# Editing a nanobody against a DUF4242 domain-containing protein

The target is a DUF4242 domain-containing protein from Bacillales.

Target sequence: MPIYYFTFDAIPFSDNPEKKDCAGAYVCCWVDSIDVNFALAKAKGYMNSEGWEVIKVEEQFIATREQYEDDPENEDALECYDEAVSEGESAIFYIWPYDD

Starting nanobody, numbered sequentially like the target: ELQLVESGGGLVQAGGSLTVSCAASGFTFSSYAMGWSRQAPGKERELVAGILLLGFTIYADTVKGRFTISRDNAKNTLYLQMNSLKPEDTAMYYCARMGLISPGNRDGAHYWGQGTQVTVSG

Predicted starting complex, target first:
Amino acid sequence: MPIYYFTFDAIPFSDNPEKKDCAGAYVCCWVDSIDVNFALAKAKGYMNSEGWEVIKVEEQFIATREQYEDDPENEDALECYDEAVSEGESAIFYIWPYDD
Amino acid sequence: ELQLVESGGGLVQAGGSLTVSCAASGFTFSSYAMGWSRQAPGKERELVAGILLLGFTIYADTVKGRFTISRDNAKNTLYLQMNSLKPEDTAMYYCARMGLISPGNRDGAHYWGQGTQVTVSG
Repeated sequence: MPIYYFTFDAIPFSDNPEKKDCAGAYVCCWVDSIDVNFALAKAKGYMNSEGWEVIKVEEQFIATREQYEDDPENEDALECYDEAVSEGESAIFYIWPYDD
Repeated sequence: ELQLVESGGGLVQAGGSLTVSCAASGFTFSSYAMGWSRQAPGKERELVAGILLLGFTIYADTVKGRFTISRDNAKNTLYLQMNSLKPEDTAMYYCARMGLISPGNRDGAHYWGQGTQVTVSG
């Protein structure tokens, strides 16, 4: 089963608890899917369920486990890859702060 | 105790170069995405550059091609190399730690330092 990877630029919905203290997020997202169009829809749906509106797709590709296995700094990414294999999706959110 | 301490700011002539640094302590530096923001007098703060844990770098369009963000995880230090500086780059530059939510880390809190002043004359 292919694992699709996306880097998203996202903003919080109005009811997202993070909205008060953040301008947005950059999101690394992994989903299992049989093609890129279903993968993108699944990944956006996941972002929406977490309270985020995707405003841009910065990056996309098919991920492999081998991309992450040889660098200890990729431990979080490897964990997300494996979670997408077992649960269907996973993500890392990098939340960008406001000044104040 | 979390601390972000910027340094290396100063006065530089247009067309010149400057590197600013951020010393980080009180958290596991290698586990967080980092960035630089800036605020010029009378303007809103803006993201200048970011570096994500997977090596993806982000730049504002106004600095793309001139600025380079990097990090040294062994030294807990974030860098911003600024080349071809322009008077409109004059601002207070702030180091920022992004909030992070991942399977292994659920710390959505974000922080920034007190800043270092960069002034570009000419």

Every structure and binding change here is a computer model's prediction, not a measurement.

## Round 1: p.Gly99Tyr

The starting nanobody is our first reference, and its CDR3 residue Gly99 hydrogen-bonds, backbone to backbone, with target Ile95. What happens if it becomes tyrosine?

Prediction: A loss in modelled binding, so the reference stands. Tyr99 cannot be placed reliably, which leaves the cause uncertain, but closely paired backbones may allow little room for a side chain.

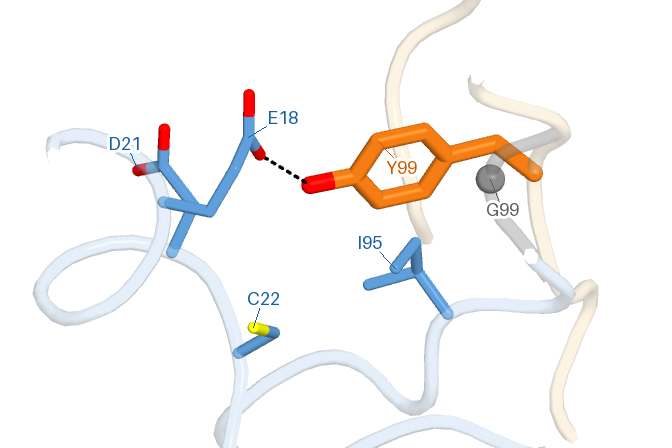
Binder edit p.Gly99Tyr, old residue in gray and new in orange, with target Glu18, Asp21, Cys22 and Ile95 in blue. Dashes in these pictures mark polar contacts in a single prediction; some don't hold up in repeat predictions, and the text doesn't count them.

## Round 2: p.His110Phe

His110, in the binder's CDR3, lies against target Asp21 and Pro97 and hydrogen-bonds to the Asp21 backbone. How does phenylalanine compare?

Prediction: A large predicted gain makes this the new reference. Phe110 gives up Asp21 and rests against target Ile95, Trp96 and Pro97. Contacts also shift elsewhere, but covering this nonpolar patch is probably worth more than the hydrogen bond.

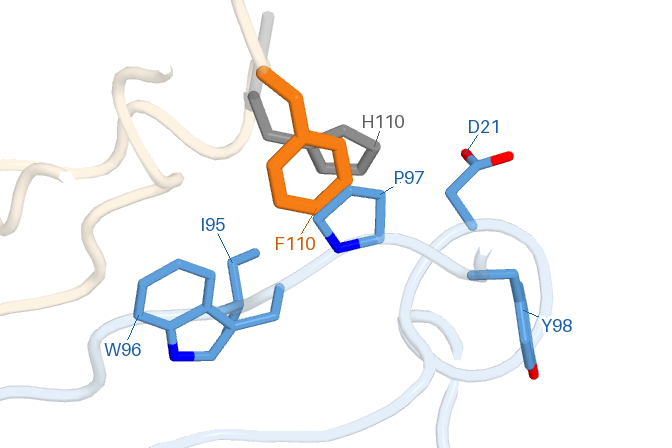
Binder edit p.His110Phe beside target Asp21, Ile95, Trp96 and Pro97.

## Round 3: p.Phe110Tyr

Binder Phe110 now covers target Ile95, Trp96 and Pro97. What does tyrosine's extra hydroxyl do?

Prediction: It brings a predicted loss. Tyr110 keeps those partners and even hydrogen-bonds to the Trp96 backbone, but binder Arg45 loses target Asp100, and binder Leu47 loses target Trp96. The new bond may not repay the cost of taking a hydroxyl out of water.

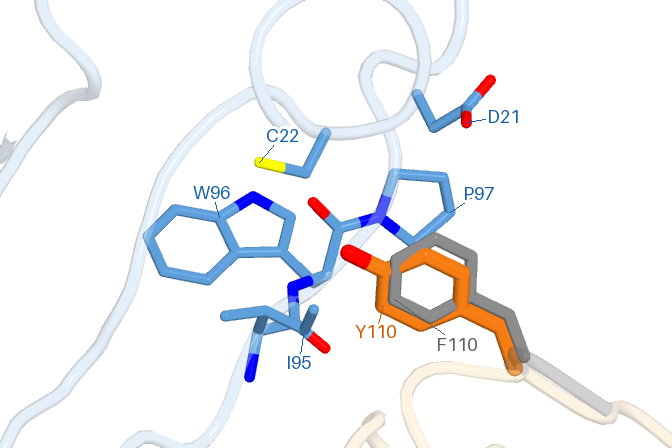
Binder edit p.Phe110Tyr with target Ile95, Trp96 and Pro97.

## Round 4: p.Leu100Gly

Leu100 in the binder's CDR3 leans on Tyr94, part of a target strand. What follows from putting glycine here?

Prediction: The predicted loss is large. Gly100 only grazes target Ile92, Phe93 and Tyr94. Removing the side chain likely uncovers the tyrosine ring, and may also loosen the loop.

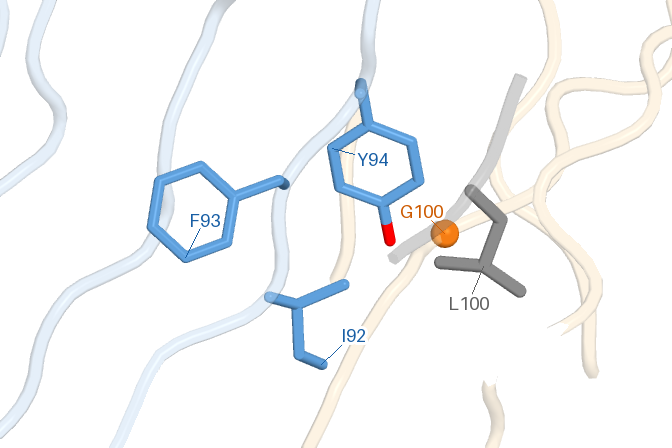
Binder edit p.Leu100Gly opposite target Ile92, Phe93 and Tyr94.

## Round 5: p.Gly99Asn

Binder Gly99 still pairs with the backbone of target Ile95. How does a modest polar residue, asparagine, fare there?

Prediction: A large loss is computed, and glycine stays. With no dependable placement for Asn99, contacts cannot explain the result, though crowding is again plausible.

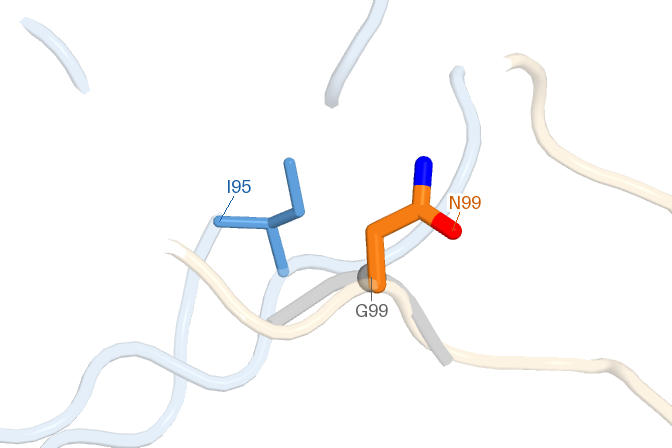
Binder edit p.Gly99Asn next to target Ile95.

## Round 6: p.Gly99Arg

The acidic target residues Glu18 and Asp21 lie near the backbone bond between binder Gly99 and target Ile95. What if that glycine becomes a positively charged arginine?

Prediction: This too gives a large predicted loss. Where Arg99 sits is unresolved, so we can only infer that nearby opposite charges do not make up for a poor fit.

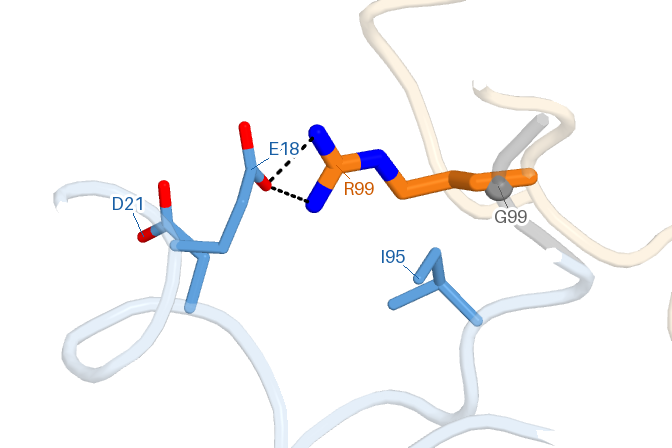
Binder edit p.Gly99Arg with target Glu18, Asp21 and Ile95.

## Round 7: p.Leu100Val

Return to binder Leu100, which contacts target Tyr94. Does shortening it to valine matter?

Prediction: Modelled binding is essentially unchanged, and the reference keeps leucine. Val100 still reaches Tyr94. Set beside the glycine result, this suggests that the position needs some nonpolar bulk, with latitude in its shape.

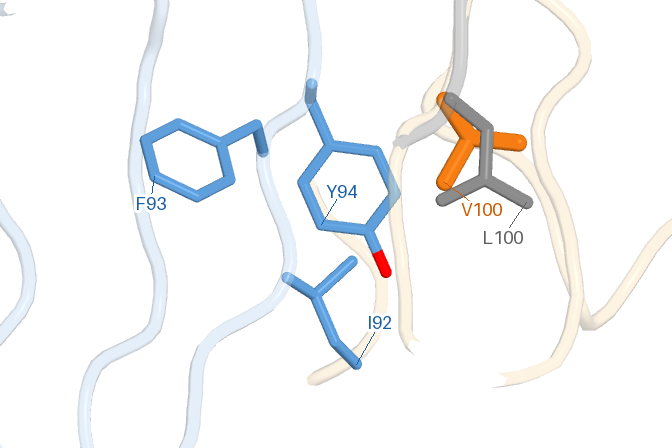
Binder edit p.Leu100Val alongside target Ile92, Phe93 and Tyr94.

## Round 8: p.Leu54Phe and p.Phe56His

In the binder's CDR2, Leu54 sits among target Tyr5, Tyr68 and Ala77, while Phe56 lies across target Thr7, Glu58 and Glu59. What comes of phenylalanine at 54 together with histidine at 56?

Prediction: The pair yields a predicted loss. Phe54 retains leucine's partners and adds target Trp30, whereas His56 hardly reaches its neighbors. Looser packing at 56 or an awkward shape at 54 could be responsible, and this round cannot separate them.

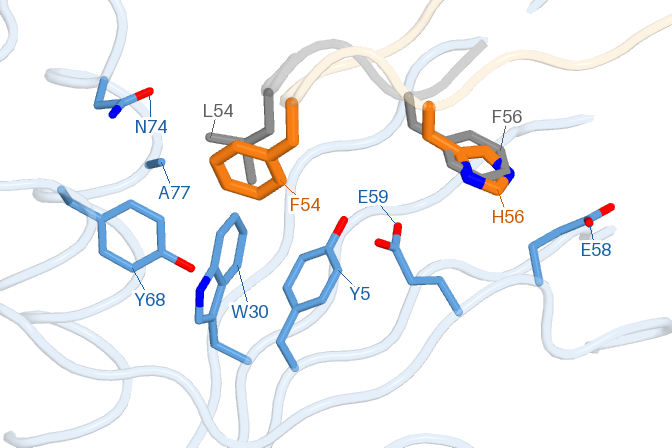
Binder edits p.Leu54Phe and p.Phe56His among target Tyr5, Trp30, Glu58, Glu59, Tyr68 and Ala77.

## Round 9: p.Ala33Gly and p.Ile58Phe

Binder Ala33, in CDR1, touches target Tyr94, and binder Ile58, in CDR2, touches target Tyr26. What happens when they become glycine and phenylalanine, respectively?

Prediction: A gain is predicted, and both edits enter the reference. Gly33 has little contact with Tyr94, while Phe58 meets Tyr26. Binder Phe56 now reaches Tyr26 too, and binder Met98 picks up target Ile95. Aromatic packing around Tyr26 is a plausible cause, although neither edit is tested alone.

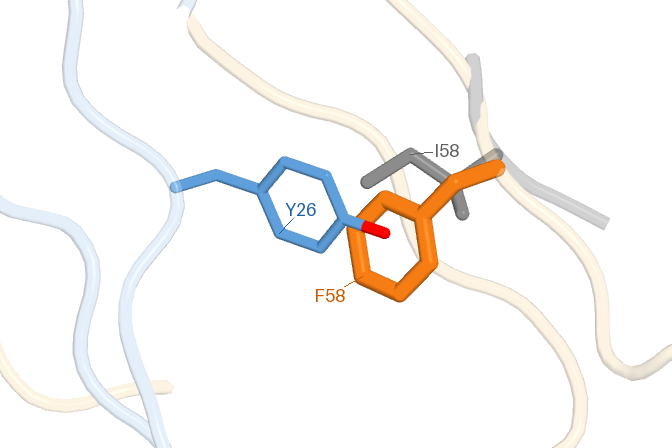
Binder edit p.Ile58Phe beside target Tyr26.

## Round 10: p.Phe110Asp

Consider binder Phe110 again, lying over target Ile95, Trp96 and Pro97. How does the site respond to aspartate?

Prediction: With a large predicted loss. Asp110 holds on to Pro97 alone. A short, charged side chain probably leaves the nonpolar patch bare, and nearby target Asp21 may repel it.

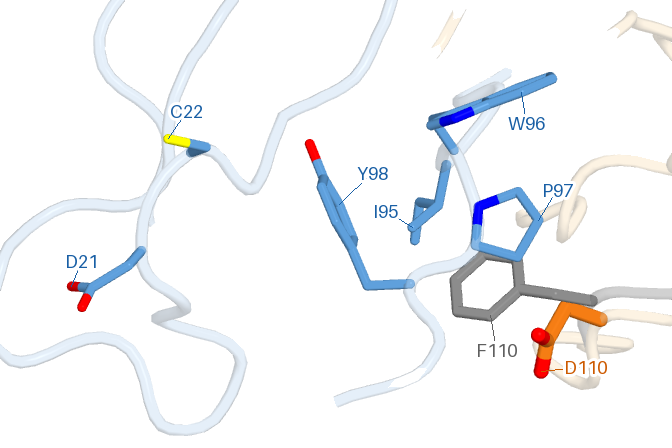
Binder edit p.Phe110Asp near target Asp21, Ile95, Trp96 and Pro97.

## Round 11: p.Phe110Tyr

The reference has acquired Gly33 and Phe58 since round 3, and its Phe110 still contacts target Ile95, Trp96 and Pro97. What does tyrosine at 110 do in this setting?

Prediction: Once more, a loss is predicted. Tyr110 keeps Trp96 and Pro97 but leaves Ile95, and binder Met98 parts from target Tyr94 and Ile95. In both settings, the site seems to prefer a wholly nonpolar ring.

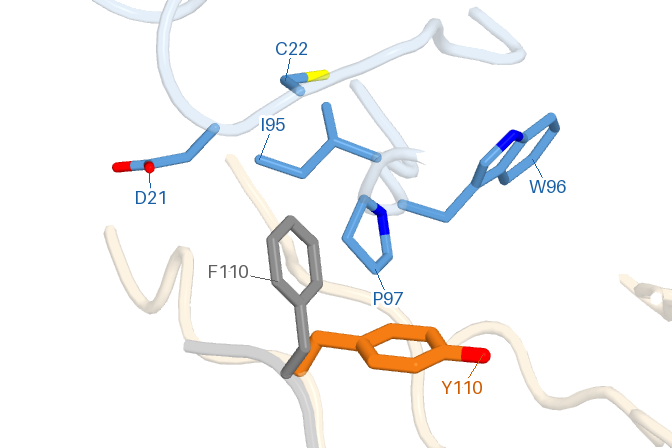
Binder edit p.Phe110Tyr with target Asp21, Cys22, Ile95, Trp96 and Pro97.

## Round 12: p.Gly99Ala

Binder Gly99 engages target Ile95 through its backbone. Alanine adds just a methyl group, so what should we expect?

Prediction: Even this produces a large predicted loss. Ala99 preserves the backbone bond, but binder Met98 slips off Ile95, and binder Arg45 loses a salt bridge to target Asp100. The loop may depend on glycine's small size, or on backbone angles that other residues adopt poorly.

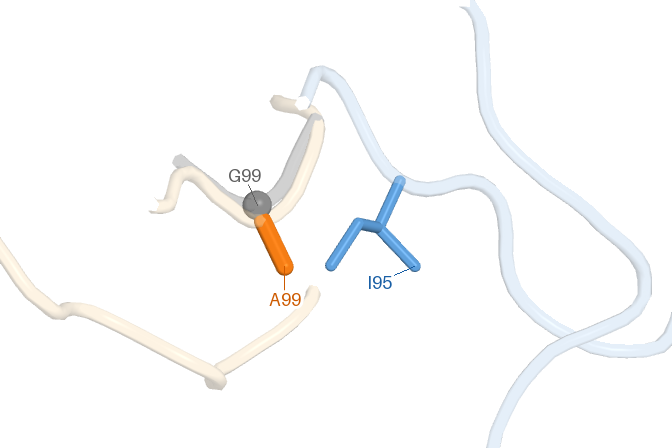
Binder edit p.Gly99Ala opposite target Ile95.

## Round 13: p.Met98Gly

Next door in CDR3, binder Met98 stretches along target Tyr94, Ile95 and Trp96. How does glycine do at this position?

Prediction: The result is a loss in computed binding. Gly98 only skims Ile95 and Trp96, and a new contact between binder Phe58 and Trp96 apparently fails to compensate. Methionine's flexible, nonpolar chain likely fills the space beside the target's rings.

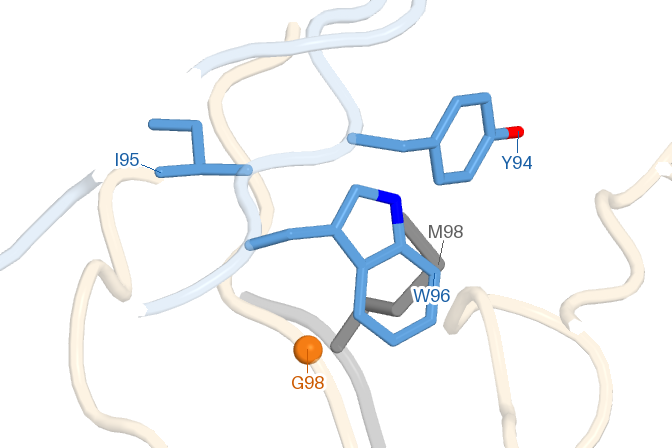
Binder edit p.Met98Gly along target Tyr94, Ile95 and Trp96.

## Round 14: p.Gly33Tyr and p.Met98Pro

Binder Gly33 scarcely meets target Tyr94, while binder Met98 contacts target Tyr94, Ile95 and Trp96. What if tyrosine takes position 33 and proline takes 98?

Prediction: Together they cause a large predicted loss. Tyr33 reaches target Tyr26 and Tyr94, but binder Leu52 and Phe56 come away from Tyr26, and Pro98 merely brushes Ile95 and Trp96. Tyrosine may displace its neighbors and proline may distort CDR3, with each edit's share unknown.

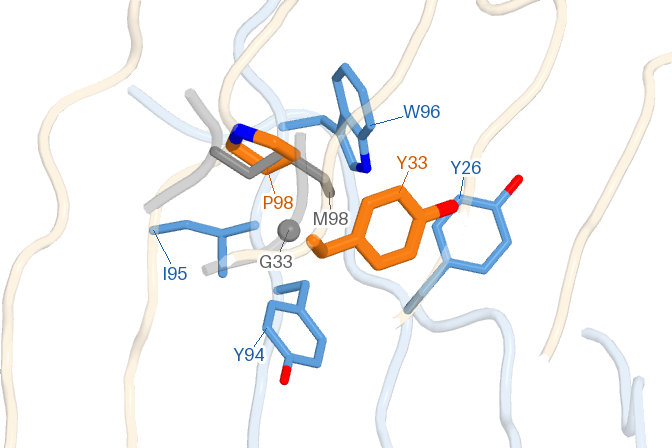
Binder edits p.Met98Pro and p.Gly33Tyr with target Tyr26, Tyr94, Ile95 and Trp96.

## Round 15: p.Pro103Tyr

Farther along CDR3, binder Pro103 rests on Cys80 and Glu83 of a target helix. What difference does tyrosine make?

Prediction: Computed binding holds about level, and proline remains in the reference. Tyr103 makes only glancing contact with target Glu83 and Ala91, which suggests that packing here contributes little.

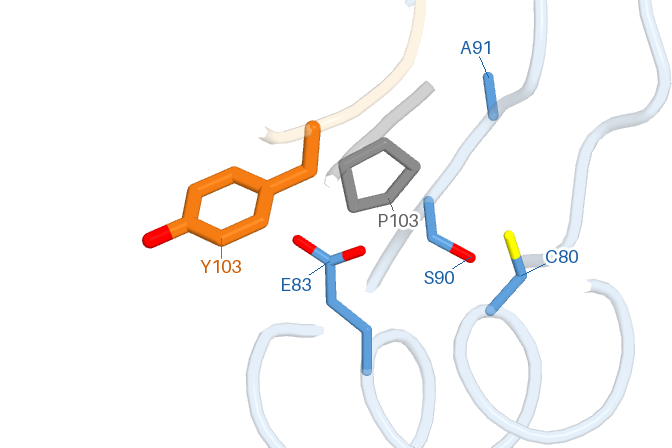
Binder edit p.Pro103Tyr near target Cys80, Glu83, Ser90 and Ala91.

## Round 16: p.Leu54Lys

Target Tyr5, Tyr68 and Ala77 surround binder Leu54. What happens with the longer, positively charged lysine?

Prediction: Modelled binding suffers a large loss. Of those partners, Lys54 retains only Tyr68, and binder Leu53 also loses target Ala77. This largely aromatic pocket probably offers a charge little in exchange for shedding water.

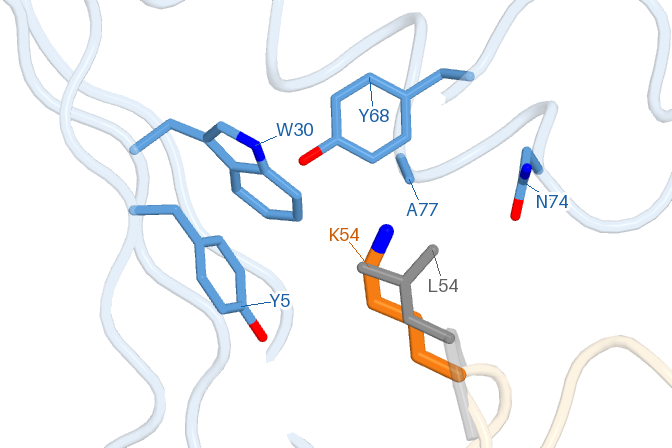
Binder edit p.Leu54Lys among target Tyr5, Trp30, Tyr68 and Ala77.

## Round 17: p.Gly99Phe

Target Ile95, the backbone partner of binder Gly99, has a nonpolar side chain. How does a nonpolar phenylalanine fare in place of the glycine?

Prediction: A large predicted loss follows. Phe99 keeps the backbone bond and lies against Ile95, but binder Met98 loses its own contact there. Every replacement tried at 99 falls short, pointing to a constraint of space or backbone shape.

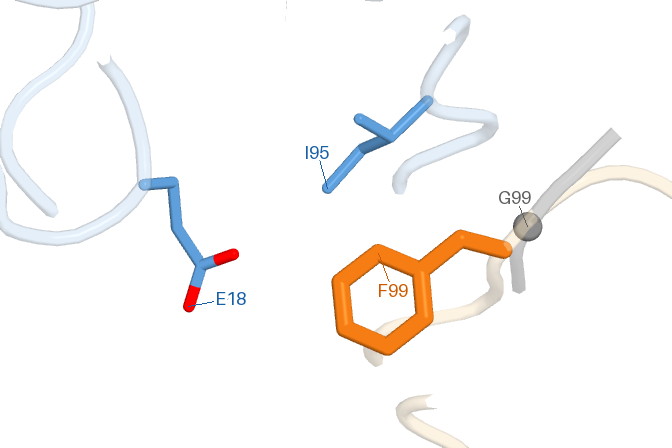
Binder edit p.Gly99Phe with target Glu18 and Ile95.

## Round 18: p.Leu53Pro

Leu53 in the binder's CDR2 touches target Ala77 and Tyr94. What does proline do here?

Prediction: It delivers a predicted gain and joins the reference. Pro53 keeps only Tyr94, but binder Leu54 gains target Trp30. Binder Ser30 also meets target Glu73, while binder Ser31 loses its hydrogen bond to target Asp76. Proline restricts the backbone and may hold CDR2 in a shape that seats Leu54 better.

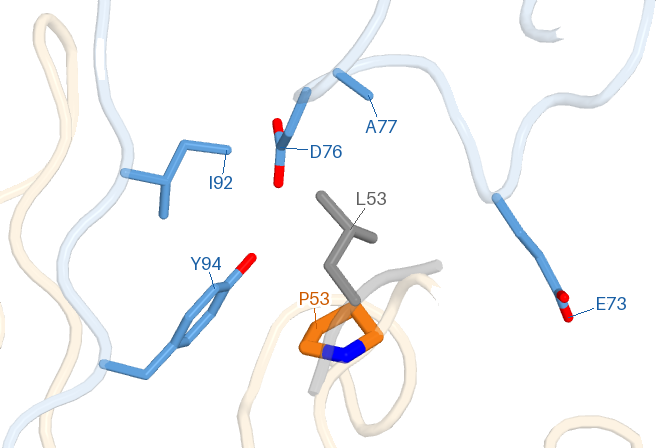
Binder edit p.Leu53Pro near target Glu73, Asp76, Ala77 and Tyr94.

## Round 19: p.Leu54Ile

Binder Leu54 now contacts target Tyr5, Trp30, Tyr68 and Ala77. How does its isomer, isoleucine, compare?

Prediction: The swap is a predicted loss, so leucine stays. Ile54 holds Tyr5 and Trp30 on the target's strands but misses Tyr68 and Ala77 on the helical side. Branching closer to the backbone probably stops it from spanning the pocket.

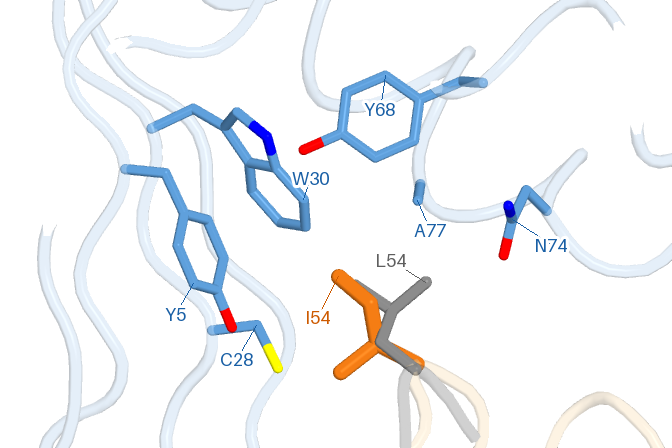
Binder edit p.Leu54Ile among target Tyr5, Trp30, Tyr68 and Ala77.

## What does this target want from a binder?

The best design overall is the reference from round 18. It carries p.Ala33Gly, p.Leu53Pro, p.Ile58Phe and p.His110Phe, for a large predicted gain over the start.

Its sequence: ELQLVESGGGLVQAGGSLTVSCAASGFTFSSYGMGWSRQAPGKERELVAGILPLGFTFYADTVKGRFTISRDNAKNTLYLQMNSLKPEDTAMYYCARMGLISPGNRDGAFYWGQGTQVTVSG

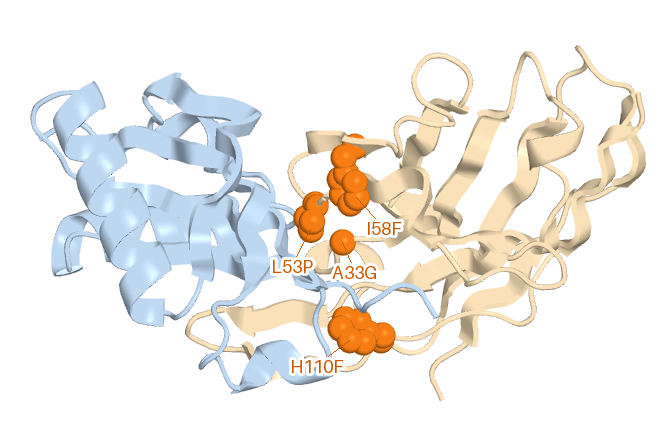
The whole final complex, with the target in pale blue, the binder in pale orange and the side chains that differ from the start as orange spheres.

The predictions favor a CDR3 that runs along the target's Ile92 to Trp96 strand, with binder Gly99 and Ile101 bonding to the backbones of target Ile95 and Phe93. Nonpolar binder side chains flank this pairing: methionine at 98, leucine or valine at 100 against target Tyr94, and phenylalanine at 110 over target Ile95, Trp96 and Pro97. Binder position 103 appears less demanding.

In the binder's CDR2, they favor proline at 53 and leucine at 54, the latter spanning target Tyr5, Trp30, Tyr68 and Ala77. Binder Phe56 and Phe58 around target Tyr26, along with binder Gly33, are also preferred, though that evidence comes only from paired edits.

In the binder, the predictions argue against adding a side chain at 99, removing one at 98 or 100, putting polar groups at 110, placing lysine or isoleucine at 54, and combining Tyr33 with Pro98. An extra contact at the edited position is no assurance of a predicted gain, especially when neighboring residues lose theirs.